Interviewer: The target is the probable cyclic pyranopterin monophosphate synthase (moaC) from Pyrobaculum aerophilum: MIVDISKKPDVFRYARASANADVKKCNTAVAAKAATVASRYLPFLHPLPLSATAWCKDGKFYVEGIAHWQTGVEMDVLFGVLVGLLGSGAVKIENLRVEIKQKQTTPPIIENVNTSEAPITREGDLVASAYGRMKVVNLDIVKNPVEKGHPIYAAQTAAALNAKRLCELLGGPCPSVQHFKIEIITSDSVEVRTFIKARDITPAPEALFSAGVALLTIWDMIKKYEKDENGQYPYTYISELHLD

The starting nanobody, numbered sequentially, is: EVQLVESGGGLVQPGGSLTLSCAASGFTFSSYDLAWYRQAPGKKRELVAYISSGGSTYYMDSVKGRFTISRDNAKNSVYLQMNSLRAEDTAVYYCAAEYGDSYIDYWGQGTLVTVSS

Folding the sequences together gives this model.
């Protein structure tokens, strides 16, 4: 279910997300674009008119966004960070998190500019596996149906669909997916493992993307239960996402 | 102008019961989702129970079958019936209100529940 927001007022919604990754060149243009279309990929996001910008500094990749709208923008900017890092060639991502989200009566100033774009090179093995781990406060909520549906089943479906769609965001050649498998385990955290076999080019970015999408789908479905007293997520984040 | 005022906290013996109440003013109560959170000393604030504007309820596993959340839109109030209380239920309990799946728009100031012999 996409939650009914018809009675919510428009206000300025701001969020900033970040992750750690060791990348040679930051693809900030891809990140900003991806944030603006996140609702086409994360199945329960409300569409909104997002303005986004991205930058990197000191081993961290950032996306921030603003909309004058009925819903927050934190999931959109998280998606932007994920795609931006994959478009930058990242094979290991750590601490993908919301740094801050706010609503304001006046527009915030977004001063950073997108300065780089390049397609990734697709050399590597035709079989790829990825692992992701997300810290959450309410593990038991993840195991059971919520108002939006079942988090694990929705995440499996969203990951499978999105395993074929990363190239829409990055450009360049698309792997011909021959096999996709996903496993989601709820231990002391939410853990995901993806496996992809492709015909012609490495699906390594797609293995990471589909794992990240699974975790972000779960996060979006449970986010109302994860917020602290100030509406922030100090204890909810994707701690690691990497190739096996 | 917006207020959420909790009441009904206190000292109770293990196995006992309490009813927490939260009276709301300054917003259209029937349009909001309501929740009870709690925070024990040295612990993270955690969701205990949730009731949507449509009446759908949700409980953390450790309180399922013991706690019941309810709302009365005519009285602008949300309640937490707590039965079979245990020492680990000792915490400050907070009333919270939000529109949809944004973030918590309003918090109460909290009411202390102590479960002790």
């Amino acid at each position: 279910m996409i939650v009914d927001i018809s009675k919510k007022p428009d206000v300025f919604r701001y969020a900033r997300a970040s992750a750690n990754a060791d990348v040679k060149k930051c693809n900030t243009a891809v990140a900003a674009k991806a944030a603006t279309v996140a609702s086409r990929y994360l199945p329960f996001l409300h569409p909104l008119p997002l303005s986004a910008t991205a930058w990197c500094k000191d081993g961290k990749f950032y996306v921030e966004g603003i909309a004058h709208w009925q819903t927050g923008v934190e999931m959109d900017v998280l998606f932007g960070v994920l795609v931006g890092l994959l478009g930058s060639g990242a094979v290991k991502i750590e601490n993908l998190r919301v740094e801050i989200k706010q609503k304001q009566t006046t527009p915030p100033i977004i001063e950073n500019v997108n300065t780089s774009e390049a397609p990734i090179t697709r050399e590597g093995d035709l079989v790829a596996s990825a692992y992701g781990r997300m810290k959450v406060v309410n593990l038991d909520i993840v195991k059971n149906p919520v108002e939006k549906g079942h988090p694990i089943y929705a995440a499996q479906t969203a990951a499978a669909l999105n395993a074929k769609r990363l190239c829409e965001l990055l450009g360049g050649p698309c792997p011909s997916v021959q096999h996709f498998k996903i496993e989601i385990i709820t231990s002391d955290s939410v853990e995901v493992r993806t496996f992809i076999k492709a015909r012609d080019i490495t699906p390594a970015p797609e293995a990471l993307f589909s794992a990240g999408v699974a975790l972000l789908t779960i996060w979006d479905m449970i986010k109302k239960y994860e917020k602290d007293e100030n509406g922030q997520y100090p204890y909810t984040y994707i701690s690691e996402l990497h190739l096996d | 102008e917006v207020q959420l005022v909790e009441s009904g906290g206190g000292l109770v013996q293990p196995g006992g019961s309490l009813t927490l109440s939260c009276a709301a003013s300054g917003f259209t109560f029937s349009s909001y989702d309501l929740a009870w959170y709690r925070q024990a000393p040295g612990k993270k604030r955690e969701l205990v129970a949730y009731i949507s504007s449509g009446g759908s309820t949700y409980y953390m596993d450790s309180v399922k079958g013991r706690f019941t959340i309810s709302r009365d839109n005519a009285k602008n109030s949300v309640y937490l019936q707590m039965n079979s209380l245990r020492a680990e239920d000792t915490a400050v309990y907070y009333c919270a209100a939000e529109y949809g799946d944004s973030y918590i728009d309003y918090w109460g100031q909290g009411t202390l529940v102590t479960v002790s012999s």

Designer: All structures and binding outcomes here are computed predictions, not measurements.

Interviewer: Is Ser31Leu+Tyr99Trp+Tyr103Asp likely to make the binder stickier? These CDR1 and CDR3 residues have no reliable contacts to start with.

Designer: No, likely unchanged. Neither sequence settles into a credible pose, so the starting design remains the parent sequence.

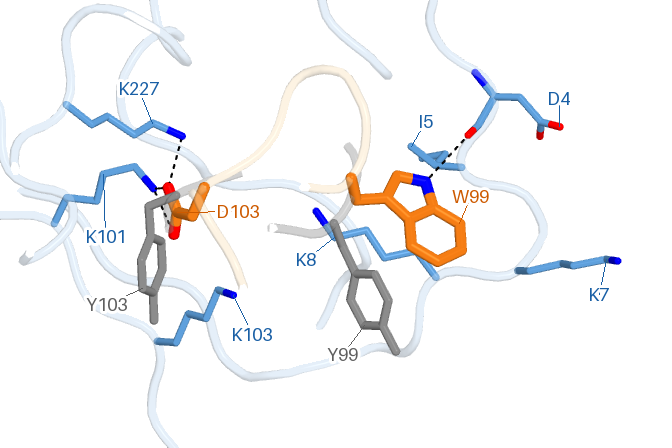
Tyr103Asp and Tyr99Trp, with old side chains gray and new ones orange, near target Asp4, Lys8 and Lys103 in blue. These views use one predicted model apiece and draw its polar contacts as dashes; the text counts only contacts that most of the models share.

Interviewer: How does Tyr58Val+Ser102Asp+Tyr103Trp bind compared with that unsettled parent sequence?

Designer: It is predicted to bind far more tightly, and becomes the parent sequence. Val58 in CDR2 rests against target Ile141 and Tyr225. Asp102 forms salt bridges with target Lys8 and Arg13, while Trp103 lies along the target strand from Lys101 to Lys103. An acid plausibly suits this basic patch, but no single mutation can take the credit.

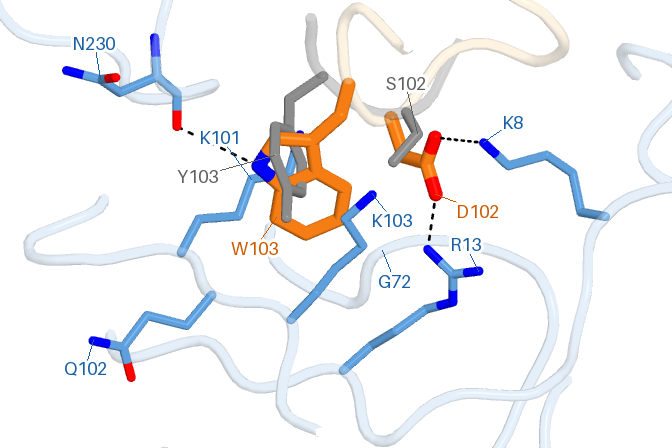
Tyr103Trp and Ser102Asp near target Lys8, Arg13 and Lys101 to Lys103.

Interviewer: Does Asp61Lys+Gly100Asn+Trp103Tyr do anything to binding? Framework Asp61 hydrogen-bonds to the backbone of target Asp140, and Gly100 grazes target Val3 to Ile5. Trp103 covers the strand and bonds to the backbone of target Asn230.

Designer: Yes, it weakens predicted binding. Tyr103 gains hydrogen bonds to the strand's backbone, but Lys61 only brushes target Asp140. Asn100 bonds to the backbone of target Asp4, while binder Tyr99 loses its hold on target Asp4 and Ile5. Replacing the flexible glycine may disturb the loop.

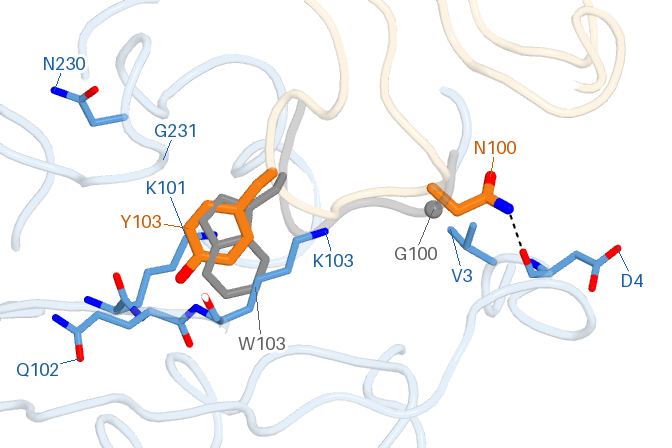
Trp103Tyr and Gly100Asn near target Val3, Asp4 and Lys101 to Lys103.

Interviewer: Is Ala97Thr+Trp103Tyr likely to be stickier? Ala97 has no lasting target contact, and Trp103 lies on the strand.

Designer: No, likely far less sticky. Tyr103 again bonds to the strand, and Thr97 finds no steady partner. Binder Arg45 loses contact with target Glu229, and binder Asp61 loses its hydrogen bond. A branched side chain at the base of CDR3 might shift the pose, but the contacts don't explain so large a drop.

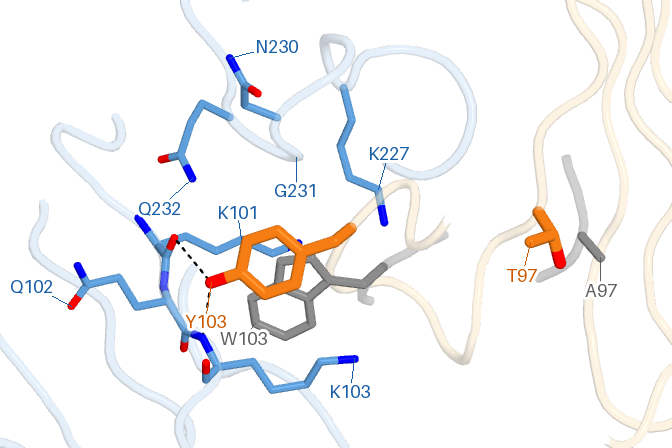
Trp103Tyr and Ala97Thr with target Lys101 to Lys103 and Gly231.

Interviewer: How does Trp103Asp alone compare, replacing the ring on that strand with an acid?

Designer: It is modelled as binding more weakly than the parent sequence. Asp103 forms salt bridges with target Lys101, Lys103 and Lys227, but packs only against Lys103. Exposed charge pairs apparently don't repay the loss of a broad ring lying against the strand.

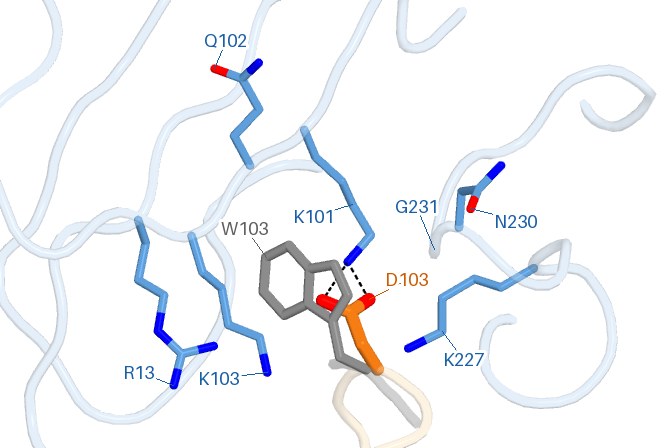
Trp103Asp among target Lys101, Lys103 and Lys227.

Interviewer: Does Ser52Asn+Ser56Asn+Asp101Glu affect binding? Ser52 grazes target Glu147, Ser56 has no steady partner, and Asp101 pairs with target Lys148 and Lys223.

Designer: Yes, it strengthens predicted binding, and this variant becomes the parent sequence. Asn52 hydrogen-bonds to target Glu147, and Asn56 just reaches the same loop. Glu101 keeps both salt bridges. Binder Asp102 trades its bridges to target Lys8 and Arg13 for hydrogen bonds to Thr71 and Gly72. Longer reach may help, though the three mutations aren't separated.

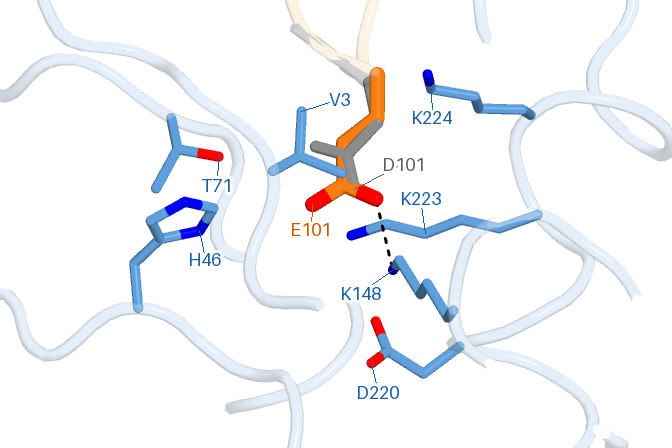
Asp101Glu near target Val3, Lys148, Asp220 and Lys223.

Interviewer: Is Asn56Ser+Glu98Leu+Glu101Gln likely to make it stickier? Asn56 skims that loop, Glu98 pairs with target Lys227, and Glu101 bridges its two lysines.

Designer: No, likely much less sticky. Ser56 loses touch, Leu98 leans on target Lys224, and Gln101 hydrogen-bonds to target His46, Thr71 and Lys148. The salt bridges from both acids are gone, probably the main cost on a surface so rich in lysine.

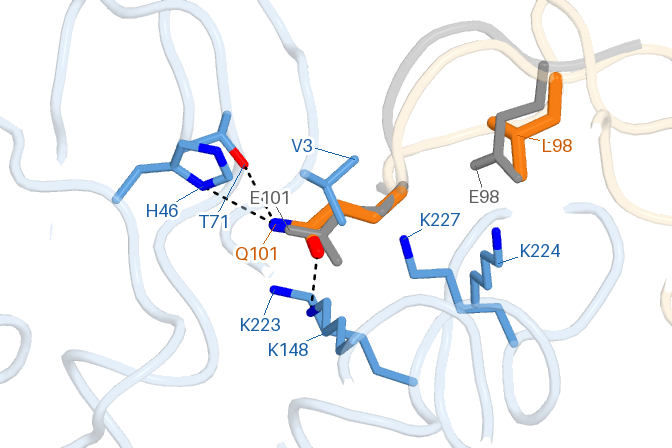
Glu101Gln and Glu98Leu near target Lys148, Lys223, Lys224 and Lys227.

Interviewer: How does Tyr59Trp+Tyr99Glu+Gly100Asp+Asp102Arg compare? Tyr59 and Gly100 make only glancing contacts. Tyr99 covers target Asp4, Ile5, Lys7 and Lys8, and Asp102 now pairs with target Lys223.

Designer: It is expected to bind far more weakly. Trp59 still only grazes target Ile141, and Glu99 keeps just a backbone hydrogen bond to target Lys8. Asp100 pairs with target Lys8 and Arg13. Arg102 pairs with target Glu74 but sits near the like-charged Lys223. Lost aromatic packing, the lost glycine and the charge reversal could each contribute.

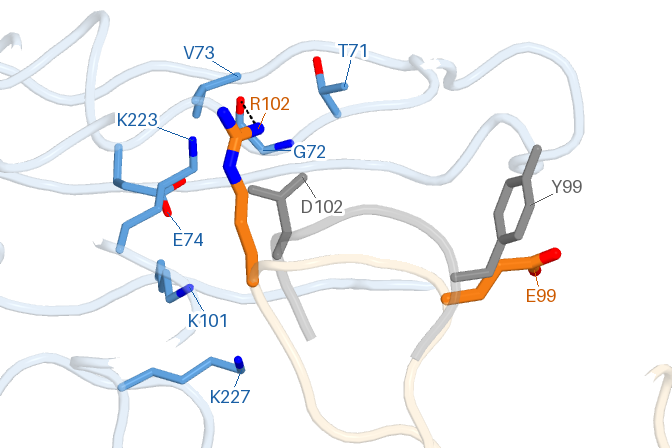
Asp102Arg and Tyr99Glu with target Thr71, Glu74 and Lys223.

Interviewer: Does Asn52Ser+Thr57Ile+Asp61Lys+Trp103Tyr+Ile104Met change anything? Asn52 bonds to target Glu147, Thr57 has no steady contact, and Asp61 bonds to the target backbone at Leu139 and Asp140. Trp103 covers the strand, and Ile104 rests on target Lys227.

Designer: Yes, it slightly strengthens predicted binding, making this the parent sequence. Tyr103 hydrogen-bonds along the strand's backbone and also contacts target Asn230 and Gly231. The other four new residues touch little or nothing, but binder Asn56 now settles against target Val146 and bonds to the backbone of Glu147. Tyr103 also appears in two weaker variants, so any benefit from it seems to depend on context.

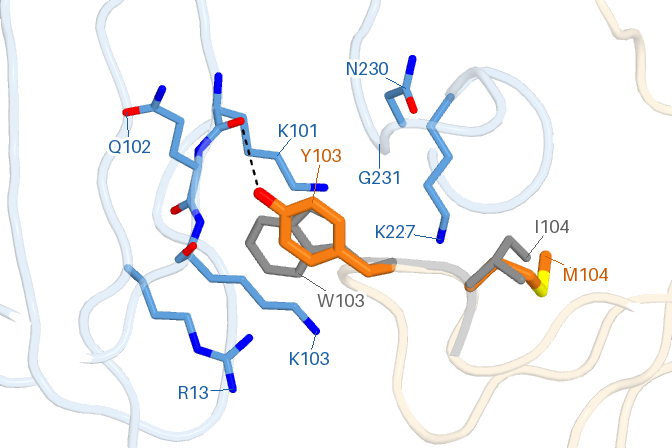
Trp103Tyr and Ile104Met near target Lys101 to Lys103 and Lys227.

Interviewer: Is Asn56Met likely to be stickier? It replaces the asparagine lying against target Val146 and Glu147.

Designer: No, likely less sticky. Met56 touches the same two residues but cannot donate the hydrogen bond to the target's backbone. As this is the only mutation, it suggests that the polar amide is useful here.

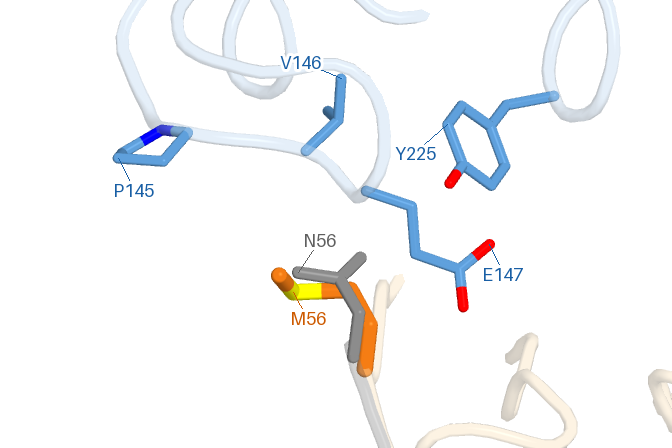
Asn56Met beside target Val146 and Glu147.

Interviewer: How does Glu98Asp+Tyr103Phe+Met104Ile compare? Glu98 pairs with target Lys227, Met104 brushes it, and Tyr103 bonds to the strand.

Designer: It is predicted to bind about as well as the parent sequence, which stays. Asp98 keeps the salt bridge, and Ile104 rests on the same lysine. Phe103 preserves the packing without the hydroxyl's bonds. The ring may matter more than the hydroxyl, though a new salt bridge from binder Lys61 to target Asp140 could mask a loss.

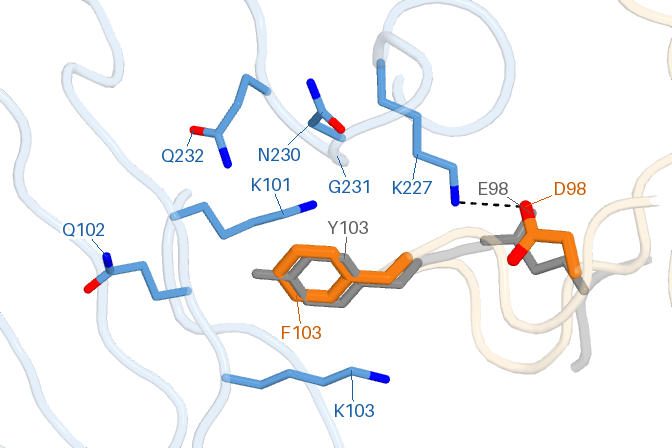
Tyr103Phe and Glu98Asp near target Lys101 to Lys103 and Lys227.

Interviewer: Does Glu101Tyr+Met104Ile do anything? Glu101 bridges target Lys148 and Lys223, while Met104 skims target Lys227.

Designer: Yes, it greatly weakens predicted binding. Tyr101 packs among the lysines and hydrogen-bonds to target Glu147 and Lys224, but makes no salt bridges. Ile104 hardly makes contact and is tolerated in the previous variant, so swapping the acid for a bulky neutral ring is the likelier cause.

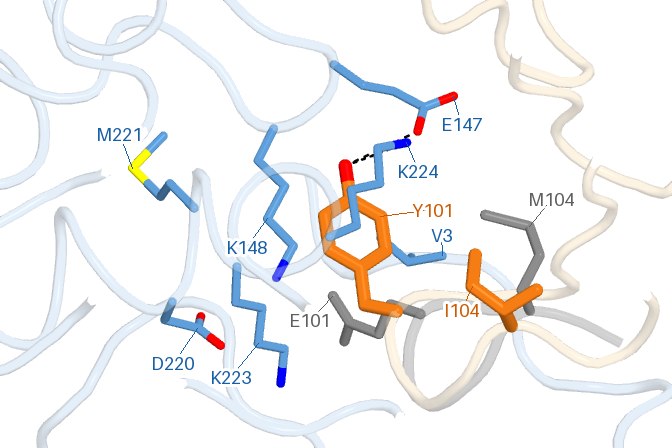
Glu101Tyr and Met104Ile with target Glu147, Lys148, Lys223 and Lys224.

Interviewer: Is Tyr50Trp+Lys61Gln+Met104Ile likely to make it stickier? Tyr50 lies against target Lys224 and Tyr225, while the other two graze target Asp140 and Lys227, respectively.

Designer: No, likely unchanged, so the parent sequence stays. Trp50 covers the same pair, Gln61 rests on target Asp140, and Ile104 remains peripheral. The larger ring appears to find nothing extra to hold.

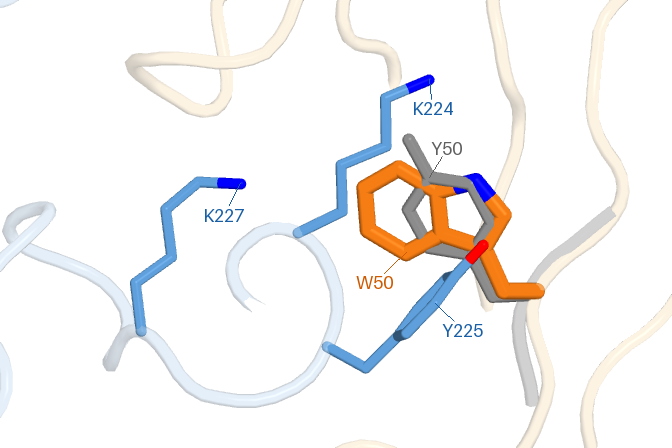
Tyr50Trp beside target Lys224 and Tyr225.

Interviewer: How does Ser52Asn compare? The serine only just reaches target Glu147.

Designer: It is modelled as binding much like the parent sequence, and isn't kept. Asn52 hydrogen-bonds to target Glu147, but binder Asn56 loses its bond to that residue's backbone. The two asparagines may be alternative ways of holding one loop.

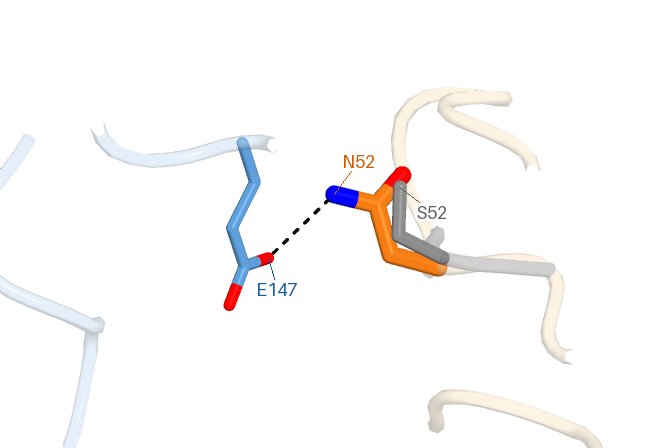
Ser52Asn beside target Glu147.

Interviewer: Which design is best overall?

Designer: The one carrying Ser56Asn+Thr57Ile+Tyr58Val+Asp61Lys+Asp101Glu+Ser102Asp+Ile104Met relative to the start. It has a confidently modelled interface and is predicted to bind far better than the starting nanobody: EVQLVESGGGLVQPGGSLTLSCAASGFTFSSYDLAWYRQAPGKKRELVAYISSGGNIVYMKSVKGRFTISRDNAKNSVYLQMNSLRAEDTAVYYCAAEYGEDYMDYWGQGTLVTVSS

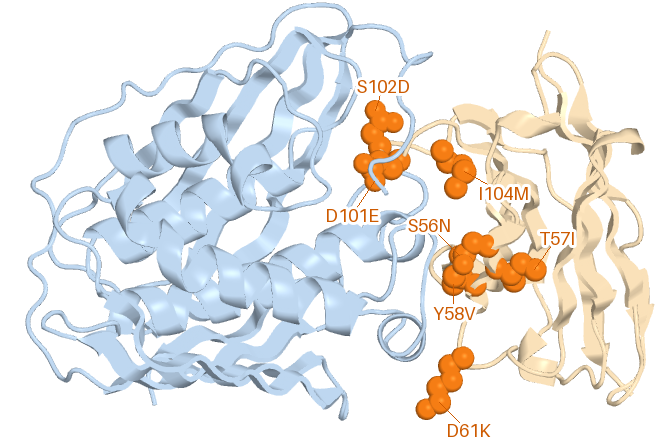
The final complex, with the target pale blue, the binder pale orange and side chains that differ from the start as orange spheres.

Interviewer: What does this target want from a binder?

Designer: The predictions favor an acidic CDR3 with well-placed rings. Binder position 101 suits an acid facing target Lys148 and Lys223, position 98 takes either acid opposite target Lys227, and Asp102 meets target Lys8 and Arg13. Binder Tyr99 covers the target loop from Asp4 to Lys8, and position 103 prefers an aromatic side chain along target Lys101 to Lys103.

In CDR2, they favor Asn56 bonding to the backbone of target Glu147, supported by Val58 and a ring at position 50 around target Tyr225. Binder positions 52, 61 and 104 look more tolerant. The predictions argue against neutralizing or reversing the CDR3 acids, trading its rings for more charge, or putting methionine at 56. Enlarging binder Ala97 or Gly100 also looks risky, although those mutations only appear in combination with others.